# Designing a minibinder for flagellar protein FlgN

The target is the flagellar protein FlgN from Priestia, or possibly one domain of it. Its binding site runs mainly along helices, where leucine, isoleucine and valine side chains lie among polar and charged ones.

Target sequence: MNVQEIQTILEKQVTLHKSLSVIVKEKTNFIIKQDVKALTASLQKEQSHIAAISALETKRIEAMEKSGHAARSIEEIAGSFSEYSILIPFQKQLIDIIQDIKYANDLNNQLLTQSLQLIHTELDLLVPSKRENSFNYTKTNNRSFQSNSIFNSKA

Starting binder, 69 residues: SEKKLEKFFKNPRTRAILIRIIAFRNAVINAMISSYILGDDDGDSKKKLKSLLKRLEKYYKIFLKELKK

Co-folded model of the target and the binder:
């Protein structure tokens, strides 16, 4: 009990993160091609993977608590108990995959930012020139453009 | 819903909203997977990240309802 259980959980996490990495890297092409269908399908696949990863992380925490190692890192435990050193390669593998996912998501966000800049240019061309309207005293403040304020994000 | 997404994507305002949702979601996913491996196990950070993902899903659903109008 229960290095084996923790190892099995980490192996499943490696598999799930590798699969997520593929999905995230495929999104790059969908963003470039503006393939809305494929992009929406990717969101659904990502959500499923995140749910599975979250469930496995809960199981890993529970297994660590049962082994008397609550709230300790694998690195800390392996330093104290040599039988746990078998987990270190899996943790290193996960760190590498997570860094790959982060890099791919950061690249995707750079492309999405460029898309937003092009859309803002498109909207500027569609907005009428700022000529004064002759009927001023209508309820002109009922204008419903609030799209930018919903997320307020600057990643 | 495919037809709604195509019409939705033609409009630059609604397209910009969708793109912002996706970009913000990407950032939250990065933070969450980093928290699971590199963070401590107290669960407070994980709770906050799960809450952010739930909020993003809620905003996405509200956004789809606005599209139907």
């Amino acid at each position: 009990m229960n290095v084996q259980e923790i190892q099995t959980i980490l192996e499943k996490q490696v598999t799930l993160h590798k699969s997520l990495s593929v999905i995230v890297k495929e999104k790059t092409n969908f963003i470039i091609k503006q393939d809305v269908k494929a992009l929406t399908a990717s969101l659904q696949k990502e959500q499923s993977h995140i749910a599975a990863i979250s469930a496995l992380e809960t199981k890993r925490i529970e297994a660590m608590e049962k082994s008397g190692h609550a709230a300790r890192s694998i690195e800390e435990i392996a330093g104290s108990f040599s039988e746990y050193s078998i987990l270190i390669p899996f943790q290193k593998q996960l760190i590498d995959i997570i860094q790959d996912i982060k890099y791919a998501n950061d690249l995707n966000n750079q492309l999405l930012t460029q898309s937003l800049q092009l859309i803002h240019t498109e909207l500027d061309l569609l907005v009428p020139s700022k000529r004064e309207n002759s009927f001023n005293y209508t309820k002109t403040n009922n204008r419903s453009f609030q799209s930018n304020s919903i997320f307020n994000s600057k990643a | 819903s495919e037809k709604k997404l195509e019409k939705f994507f033609k409009n630059p305002r609604t397209r910009a909203i969708l793109i912002r949702i996706i970009a913000f979601r990407n950032a939250v996913i990065n933070a969450m997977i980093s928290s699971y491996i590199l963070g401590d196990d107290d669960g407070d950070s994980k709770k906050k990240l799960k809450s952010l993902l739930k909020r993003l899903e809620k905003y996405y659903k509200i956004f789809l309802k606005e599209l139907k109008k």

The binder has three helices. At the start, helix 2 supplies most of the interface, stretching from target L123 past N109 to I98, while helix 1 sits by target V36 and K37. All structures and outcomes here are computed predictions that no measurement has verified.

## 1. R25Y, N26Q and Y36I

Q: In binder helix 2, R25 forms a salt bridge with target E46 and hydrogen bonds to Q47 and the L43 backbone. Binder N26 hydrogen bonds to target K27 and N109, and binder Y36 rests on target S54 and E57. Is the R25Y, N26Q, Y36I variant likely to gain or lose affinity?

A: Likely neither; affinity probably holds, and the starting design remains the running best. The binder adopts a different pose, with Y25 against target L116, I119, H120 and L123 and hydrogen bonded to H120. Binder Q26 and I36 find no lasting partners. The new arrangement may compensate for the lost polar contacts.

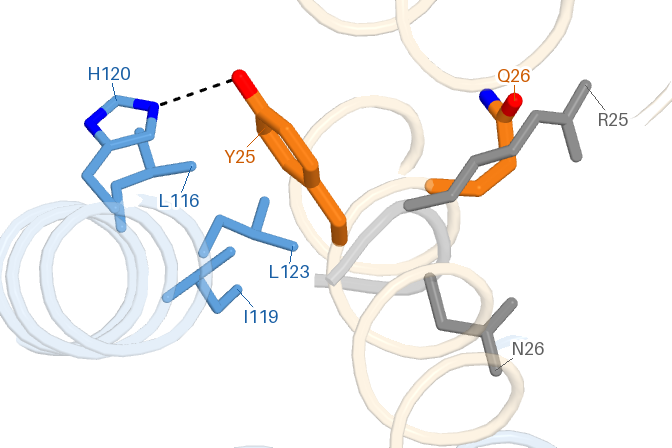
Binder mutations R25Y and N26Q, with old side chains in gray, new ones in orange, and target L116, I119, H120 and L123 in blue. The close-ups each come from a single predicted structure, whose polar contacts are dashed; some don't hold up in repeat predictions, and the text doesn't count them.

## 2. N26S

Q: Besides bonding to target K27 and N109, binder N26 lies against target N105. What is N26S alone likely to do to binding?

A: Likely diminish it greatly, so it is not kept. S26 only grazes target K27, the pose shifts, and the hydrogen bonds from binder A23 to target N109 and from binder Y36 to target S54 disappear. Serine is probably too short to bridge the polar groups that the asparagine amide reaches in the starting pose.

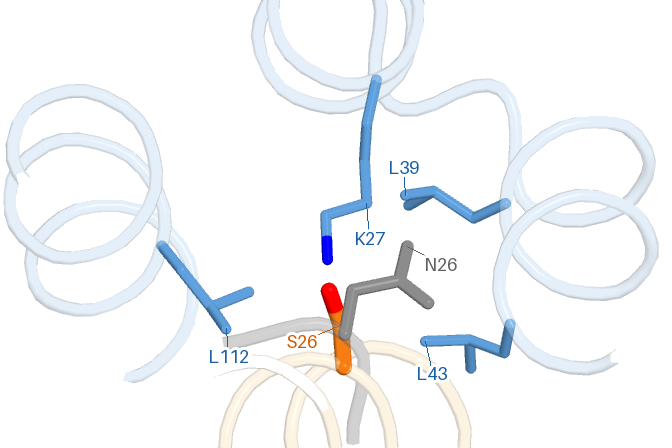
Binder mutation N26S with target K27, L39, L43 and L112.

## 3. R20D, I33F and Y36R

Q: Along binder helix 2, R20 touches target L116, I33 touches target I98 and I101, and Y36 touches target S54 and E57. What do R20D, I33F and Y36R together do to predicted affinity?

A: They reduce it sharply in the prediction and are dropped. The binder cannot be placed reliably, so its new contacts are unknown. Phenylalanine might crowd the isoleucines, or aspartate might sit poorly beside leucine, but no single mutation can be blamed.

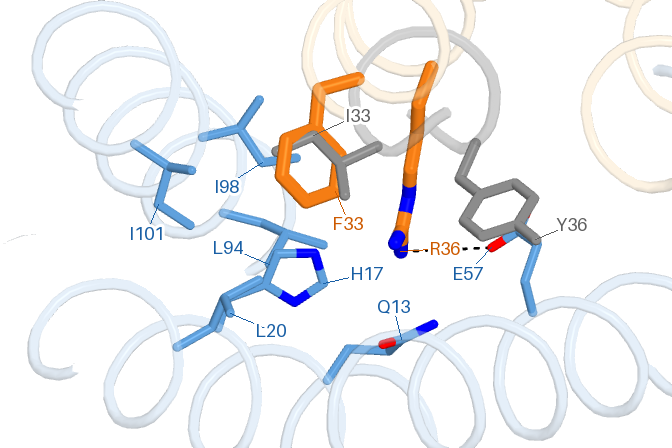
Binder mutations I33F and Y36R with target residues including H17, E57, I98 and I101.

## 4. L5R, N30L and L53F

Q: Binder L5, in helix 1, rests on target T40. Binder N30, in helix 2, hydrogen bonds to target N105 and the K102 backbone, while binder L53, in helix 3, brushes target I50. Is the expected effect of L5R, N30L and L53F enhancing, neutral or detrimental?

A: Detrimental to predicted affinity, so the running best stands. R5 has no steady partner, L30 touches target K102 without the hydrogen bonds, and F53 remains marginal. Binder A23 and S34 also lose hydrogen bonds. New packing by binder I21 and R25 apparently does not offset the losses, though each mutation's share is unclear.

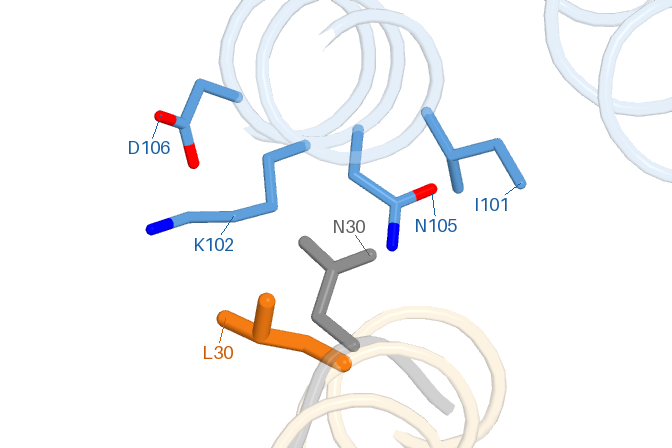
Binder mutation N30L with target I101, K102, N105 and D106.

## 5. A27N

Q: Binder A27, midway along helix 2, only just reaches target N109. How is the A27N variant predicted to fare against the running best?

A: About equally, and it is not carried forward. N27 hydrogen bonds to target N109, and binder M32 picks up target I53. A new hydrogen bond may bring little when both partners must give up water to form it.

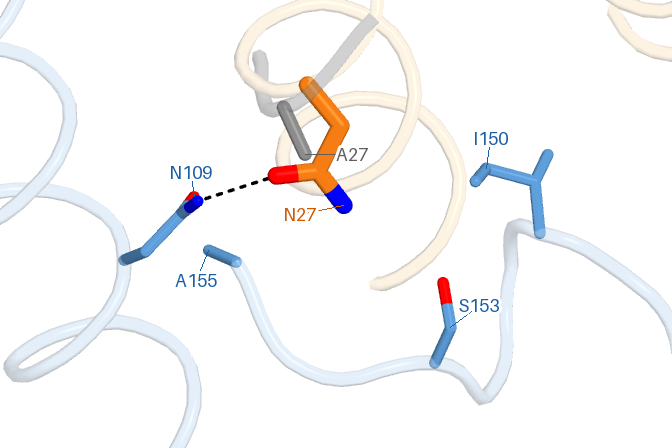
Binder mutation A27N with target N109, I150, S153 and A155.

## 6. N30Q

Q: Binder N30 both packs against and hydrogen bonds to target K102 and N105. Is N30Q, which lengthens the side chain by one carbon, likely to gain or lose affinity?

A: Probably neither, so N30 stays. Q30 merely skims target K102, N105 and D106. The pose shifts, costing binder A23, S34 and Y36 their hydrogen bonds while binder I21 and R25 gain packing. These changes may cancel, which cautions against blaming variant 4 on the loss of N30's bonds alone.

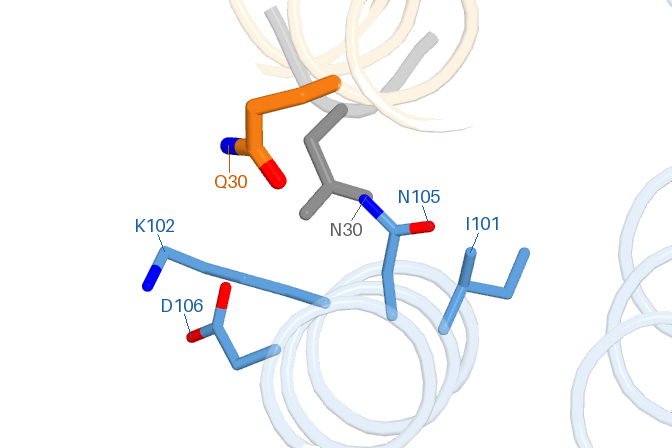
Binder mutation N30Q with target I101, K102, N105 and D106.

## 7. I17E

Q: Binder I17 lies in helix 2 but makes no consistent contact with the target. What is I17E likely to do to binding?

A: Likely weaken it severely, and it is discarded. No dependable pose emerges, and the interface contacts do not explain why. One possibility is that isoleucine supports the binder's own fold, where a buried charge would be costly.

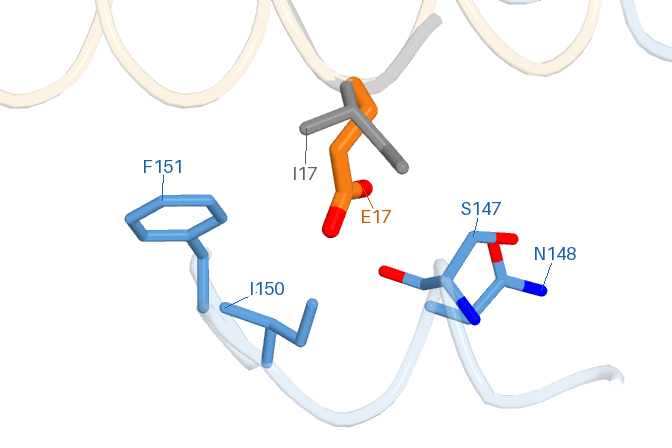
Binder mutation I17E with target S147, N148, I150 and F151.

## 8. I17L, I19R and R25K

Q: Binder I17 has no regular target partner, binder I19 lies on target L112 and L116, and binder R25 engages target L43, E46 and Q47. What do I17L, I19R and R25K do to affinity?

A: They are predicted to lower it greatly, and none is kept. The binder's position becomes uncertain. Arginine facing leucines is a plausible cause, and lysine cannot reproduce all of arginine's hydrogen bonding, but the effects are not separable here.

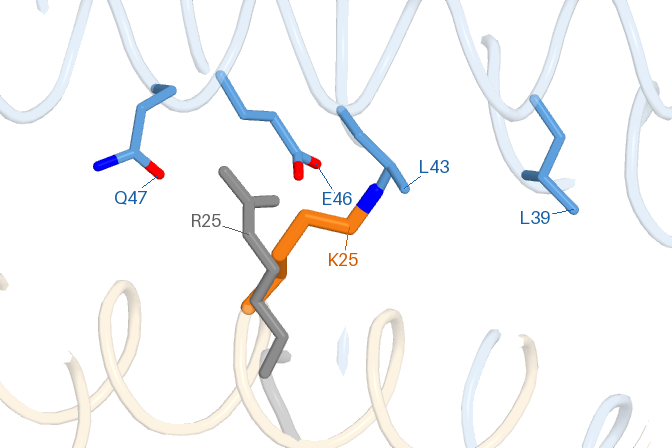
Binder mutation R25K with target L39, L43, E46 and Q47.

## 9. I29Y

Q: Binder I29, in helix 2, nestles against target E46 and I50. Would I29Y be enhancing, neutral or detrimental?

A: Strongly detrimental to computed affinity, so I29 stays. The variant has no trustworthy placement on the target. Tyrosine's large ring and polar hydroxyl probably fit badly in a space that suits isoleucine.

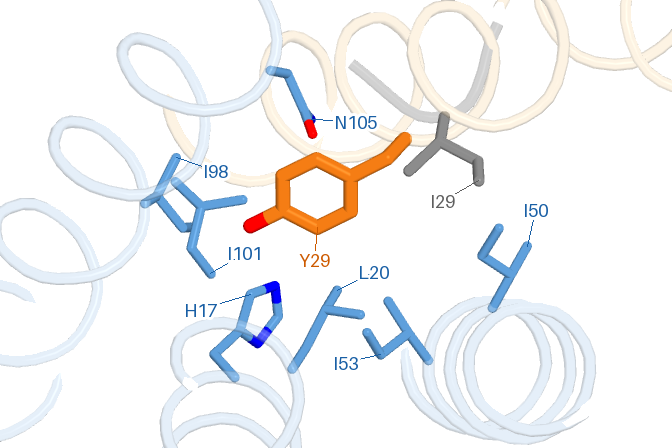
Binder mutation I29Y with target residues including L20, I50, I53 and I101.

## 10. L64E

Q: Binder L64, near the end of helix 3, has no sustained target contact. How is L64E expected to fare compared with the running best?

A: It is predicted to fare better and becomes the running best. E64 does not engage the target either, so direct contacts cannot account for the gain. Glutamate may favor this lysine-rich helix or improve the binder's charge balance.

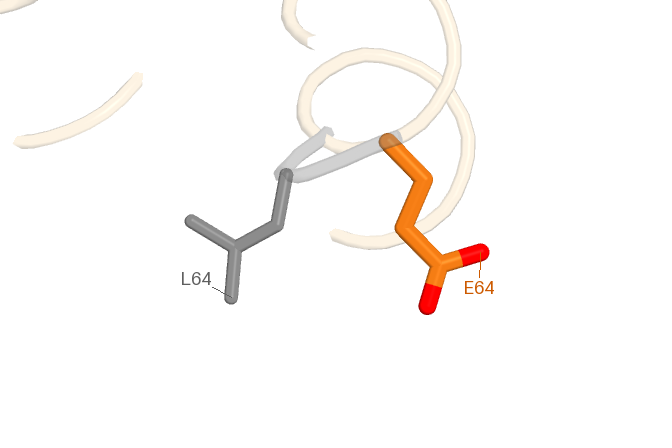
Binder mutation L64E, with no target residue near enough to draw.

## 11. Y59V

Q: Binder Y59, also in helix 3, has no stable partner on the target. With L64E in place, is Y59V likely to gain or lose affinity?

A: Likely to lose it, and Y59 is retained. V59 likewise makes no steady contact, yet the pose shifts. Binder R15 and A16 leave target I119 and binder F9 leaves target Q34, while new contacts form with target L123, V36 and I50. Valine, smaller and less suited to helices, may alter how the binder holds its interface together.

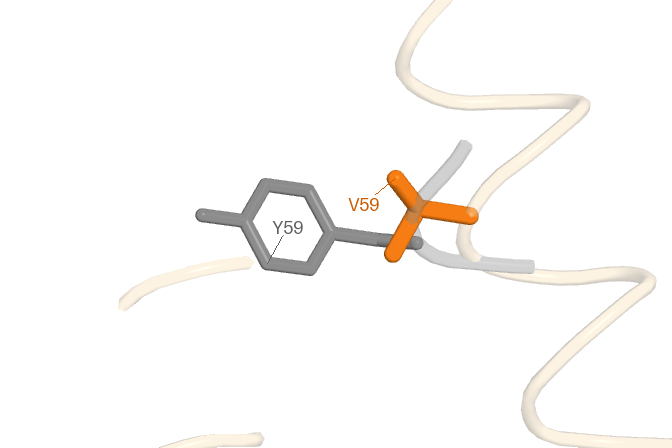
Binder mutation Y59V, with no target residue close enough to show.

## 12. A23S

Q: Binder A23, in helix 2, hydrogen bonds to target N109 through its backbone. What is A23S likely to do to binding?

A: Likely very little, so it is not adopted. S23 keeps the backbone bond and adds a side-chain bond to target N109, while binder Y36 loses touch with target I53. As with A27N, extra bonding to that asparagine seems to offer no net benefit.

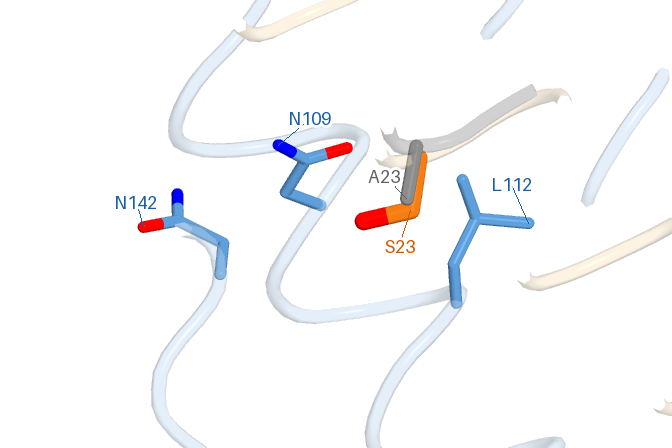
Binder mutation A23S with target N109, L112 and N142.

## 13. F9S

Q: Binder F9, in helix 1, leans on target Q34 and V36. What does F9S do to affinity?

A: It is predicted to reduce it drastically and is rejected. No reliable bound arrangement is found. Small, polar serine probably cannot cover target V36, suggesting that hydrophobic packing here helps to position the binder.

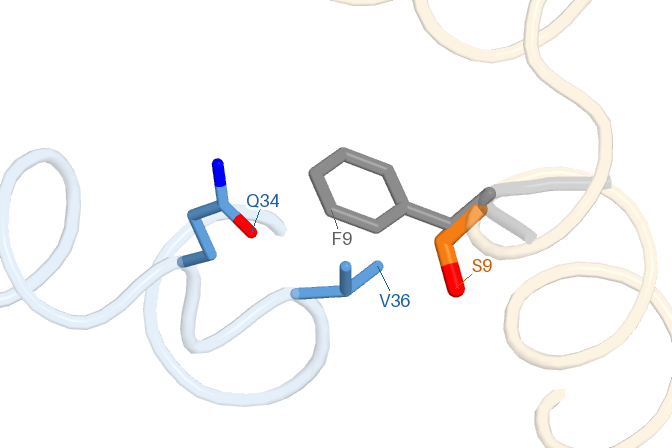
Binder mutation F9S with target Q34 and V36.

## 14. L5A, F9V and I29L

Q: Binder L5 now touches target V36 and T40, binder F9 touches target Q34 and V36, and binder I29 touches target E46 and I50. Are L5A, F9V and I29L together enhancing, neutral or detrimental?

A: Highly detrimental to modelled affinity, leaving the running best unchanged. The pose is too uncertain to read contacts from. All three replacements are hydrophobic, so size or shape is the likelier issue: helix 1 loses bulk, and leucine branches differently from isoleucine. Either could contribute.

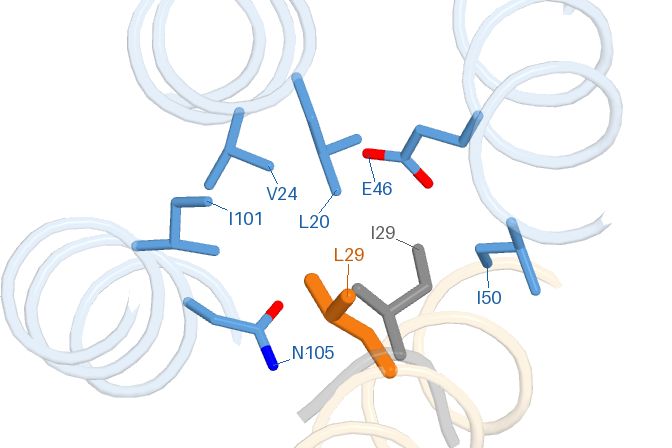
Binder mutation I29L with target residues including L20, E46, I50 and I101.

## 15. F63Y

Q: Binder F63, in helix 3, makes no persistent target contact. How does F63Y, which adds a hydroxyl to the ring, compare with the running best?

A: It is predicted to fare better and joins L64E in the running best. Y63 only grazes target T40, but binder L18 now meets target V36, binder I21 meets target L43, and binder R25 packs against target Q47. The benefit may be indirect, through a subtle reseating of helix 2.

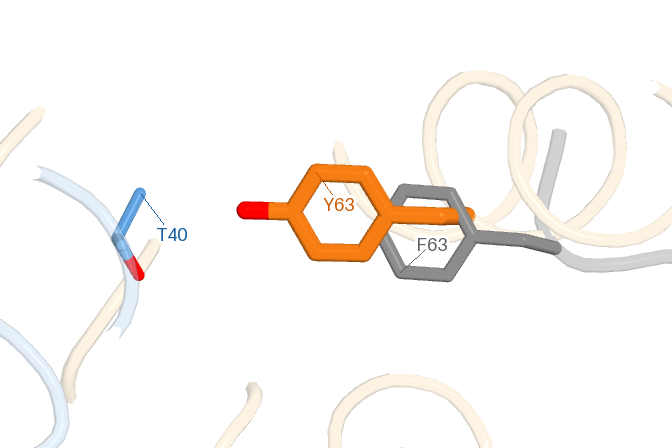
Binder mutation F63Y with target T40.

## 16. F9Y, I19L and I22V

Q: Binder F9 rests on target V36, binder I19 on target L112 and L116, and binder I22 on target L39, L43 and L112. Is the F9Y, I19L, I22V variant likely to gain or lose affinity?

A: Affinity probably holds, and the mutations are not carried forward. Each new residue keeps the old partners, L19 also reaches target S115 and I119, and binder R15 gains contact with target Q34 and V36. These conservative swaps seem to preserve the hydrophobic fit without improving it.

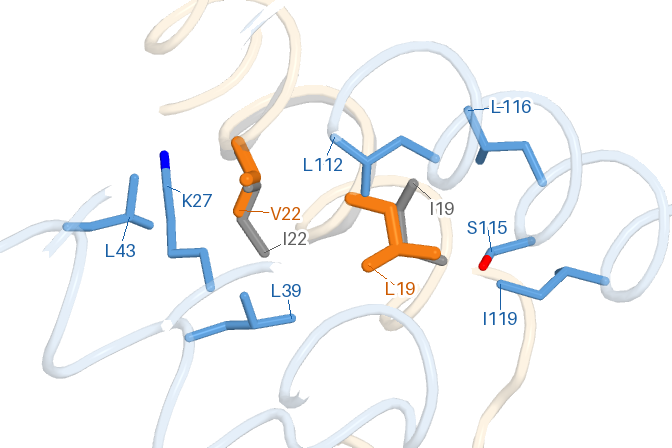
Binder mutations I19L and I22V with target residues including L39, L43, L112 and L116.

## 17. F9I, I33L and Y60W

Q: Binder F9 covers target V36, binder I33 sits among target H17, I98 and I101, and binder Y60, in helix 3, scarcely reaches target L43. What are F9I, I33L and Y60W likely to do to binding?

A: Likely enhance it, and all three enter the running best. I9 touches target V36 and K37, L33 keeps the same partners, and the larger W60 settles onto target L43. Binder E6 gains a salt bridge to target K37, and binder R15 and I19 reach target V36, although binder R25 loses some packing. Fuller coverage of the hydrophobic surface may explain the gain, but no one mutation can be credited.

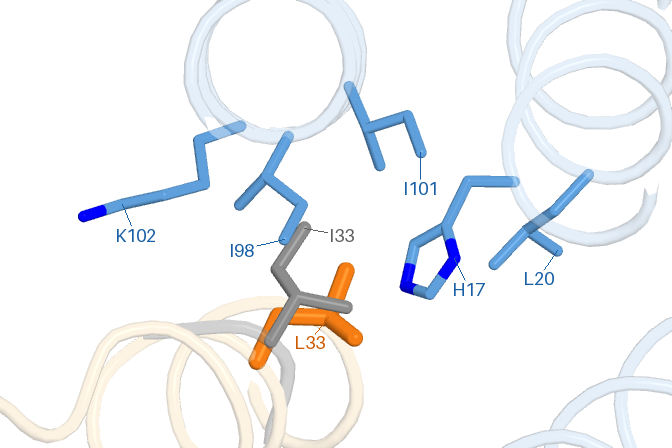
Binder mutation I33L with target H17, L20, I98, I101 and K102.

## 18. S34D

Q: Binder S34, late in helix 2, hydrogen bonds to target K102. What does S34D do to affinity?

A: It is predicted to leave it about the same, so S34 stays. D34 lies against target K102 and forms a salt bridge with it. The attraction may be offset by the cost of pulling water away from both charges.

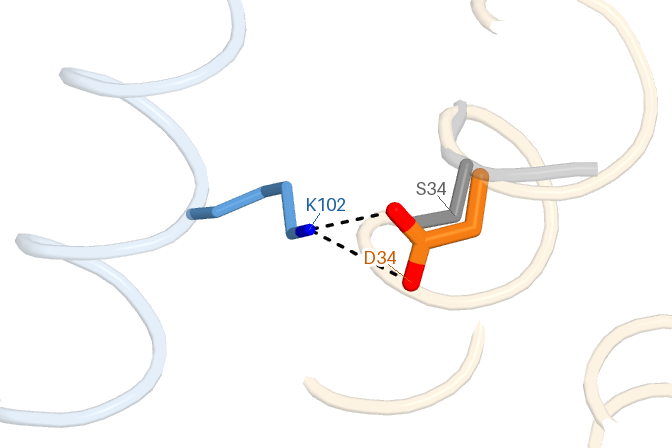
Binder mutation S34D with target K102.

## The overall best

The best design is variant 17, which carries F9I, I33L, Y60W, F63Y and L64E. It is predicted to do far better than the start, and its interface is modelled with confidence.

Final binder: SEKKLEKFIKNPRTRAILIRIIAFRNAVINAMLSSYILGDDDGDSKKKLKSLLKRLEKYWKIYEKELKK

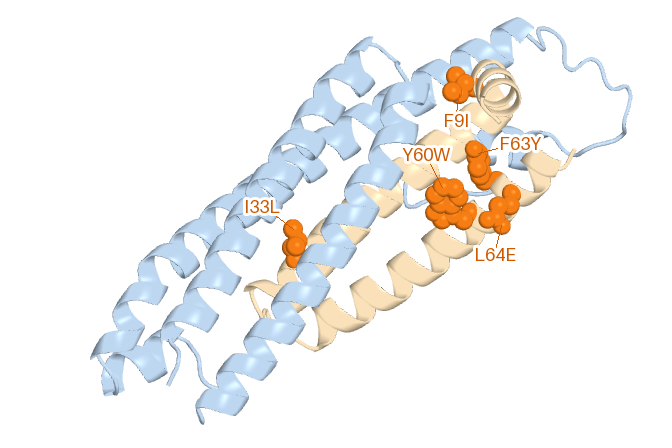
The whole final complex, with the target in pale blue, the binder in pale orange and the side chains that differ from the start as orange spheres.

## What this target wants

The predictions favor a long helix whose hydrophobic side chains match the target's. Binder L18, I19, I21 and I22 cover target V36, L39, L43, L112 and L116. Farther along, binder I29, M32, L33, I37 and L38 cover target I50, I53, I95, I98 and I101. Medium-sized aliphatic residues suit these stretches, with isoleucine favored at binder position 29 and either isoleucine or leucine accepted at 19 and 33.

Between those patches, the favored pose uses polar partners: binder R25 for target E46 and Q47, and binder N26 for target K27 and N109. Binder position 30 accepts either asparagine or glutamine. Adding bonds to target N109 or a salt bridge to target K102 brings no predicted gain.

On the flanking helices, binder position 9 favors a substantial hydrophobic side chain over target V36, with phenylalanine, tyrosine and isoleucine all accommodated. The best design also sets binder E2 and E6 beside target K37, binder W60 on target L43, and binder L52 and R55 against target loop residue F151.

The predictions argue against serine at binder positions 9 and 26 and tyrosine at 29. They also disfavor I17E and Y59V, a reminder that residues without steady target contacts can still matter, possibly by supporting the fold that presents the interface.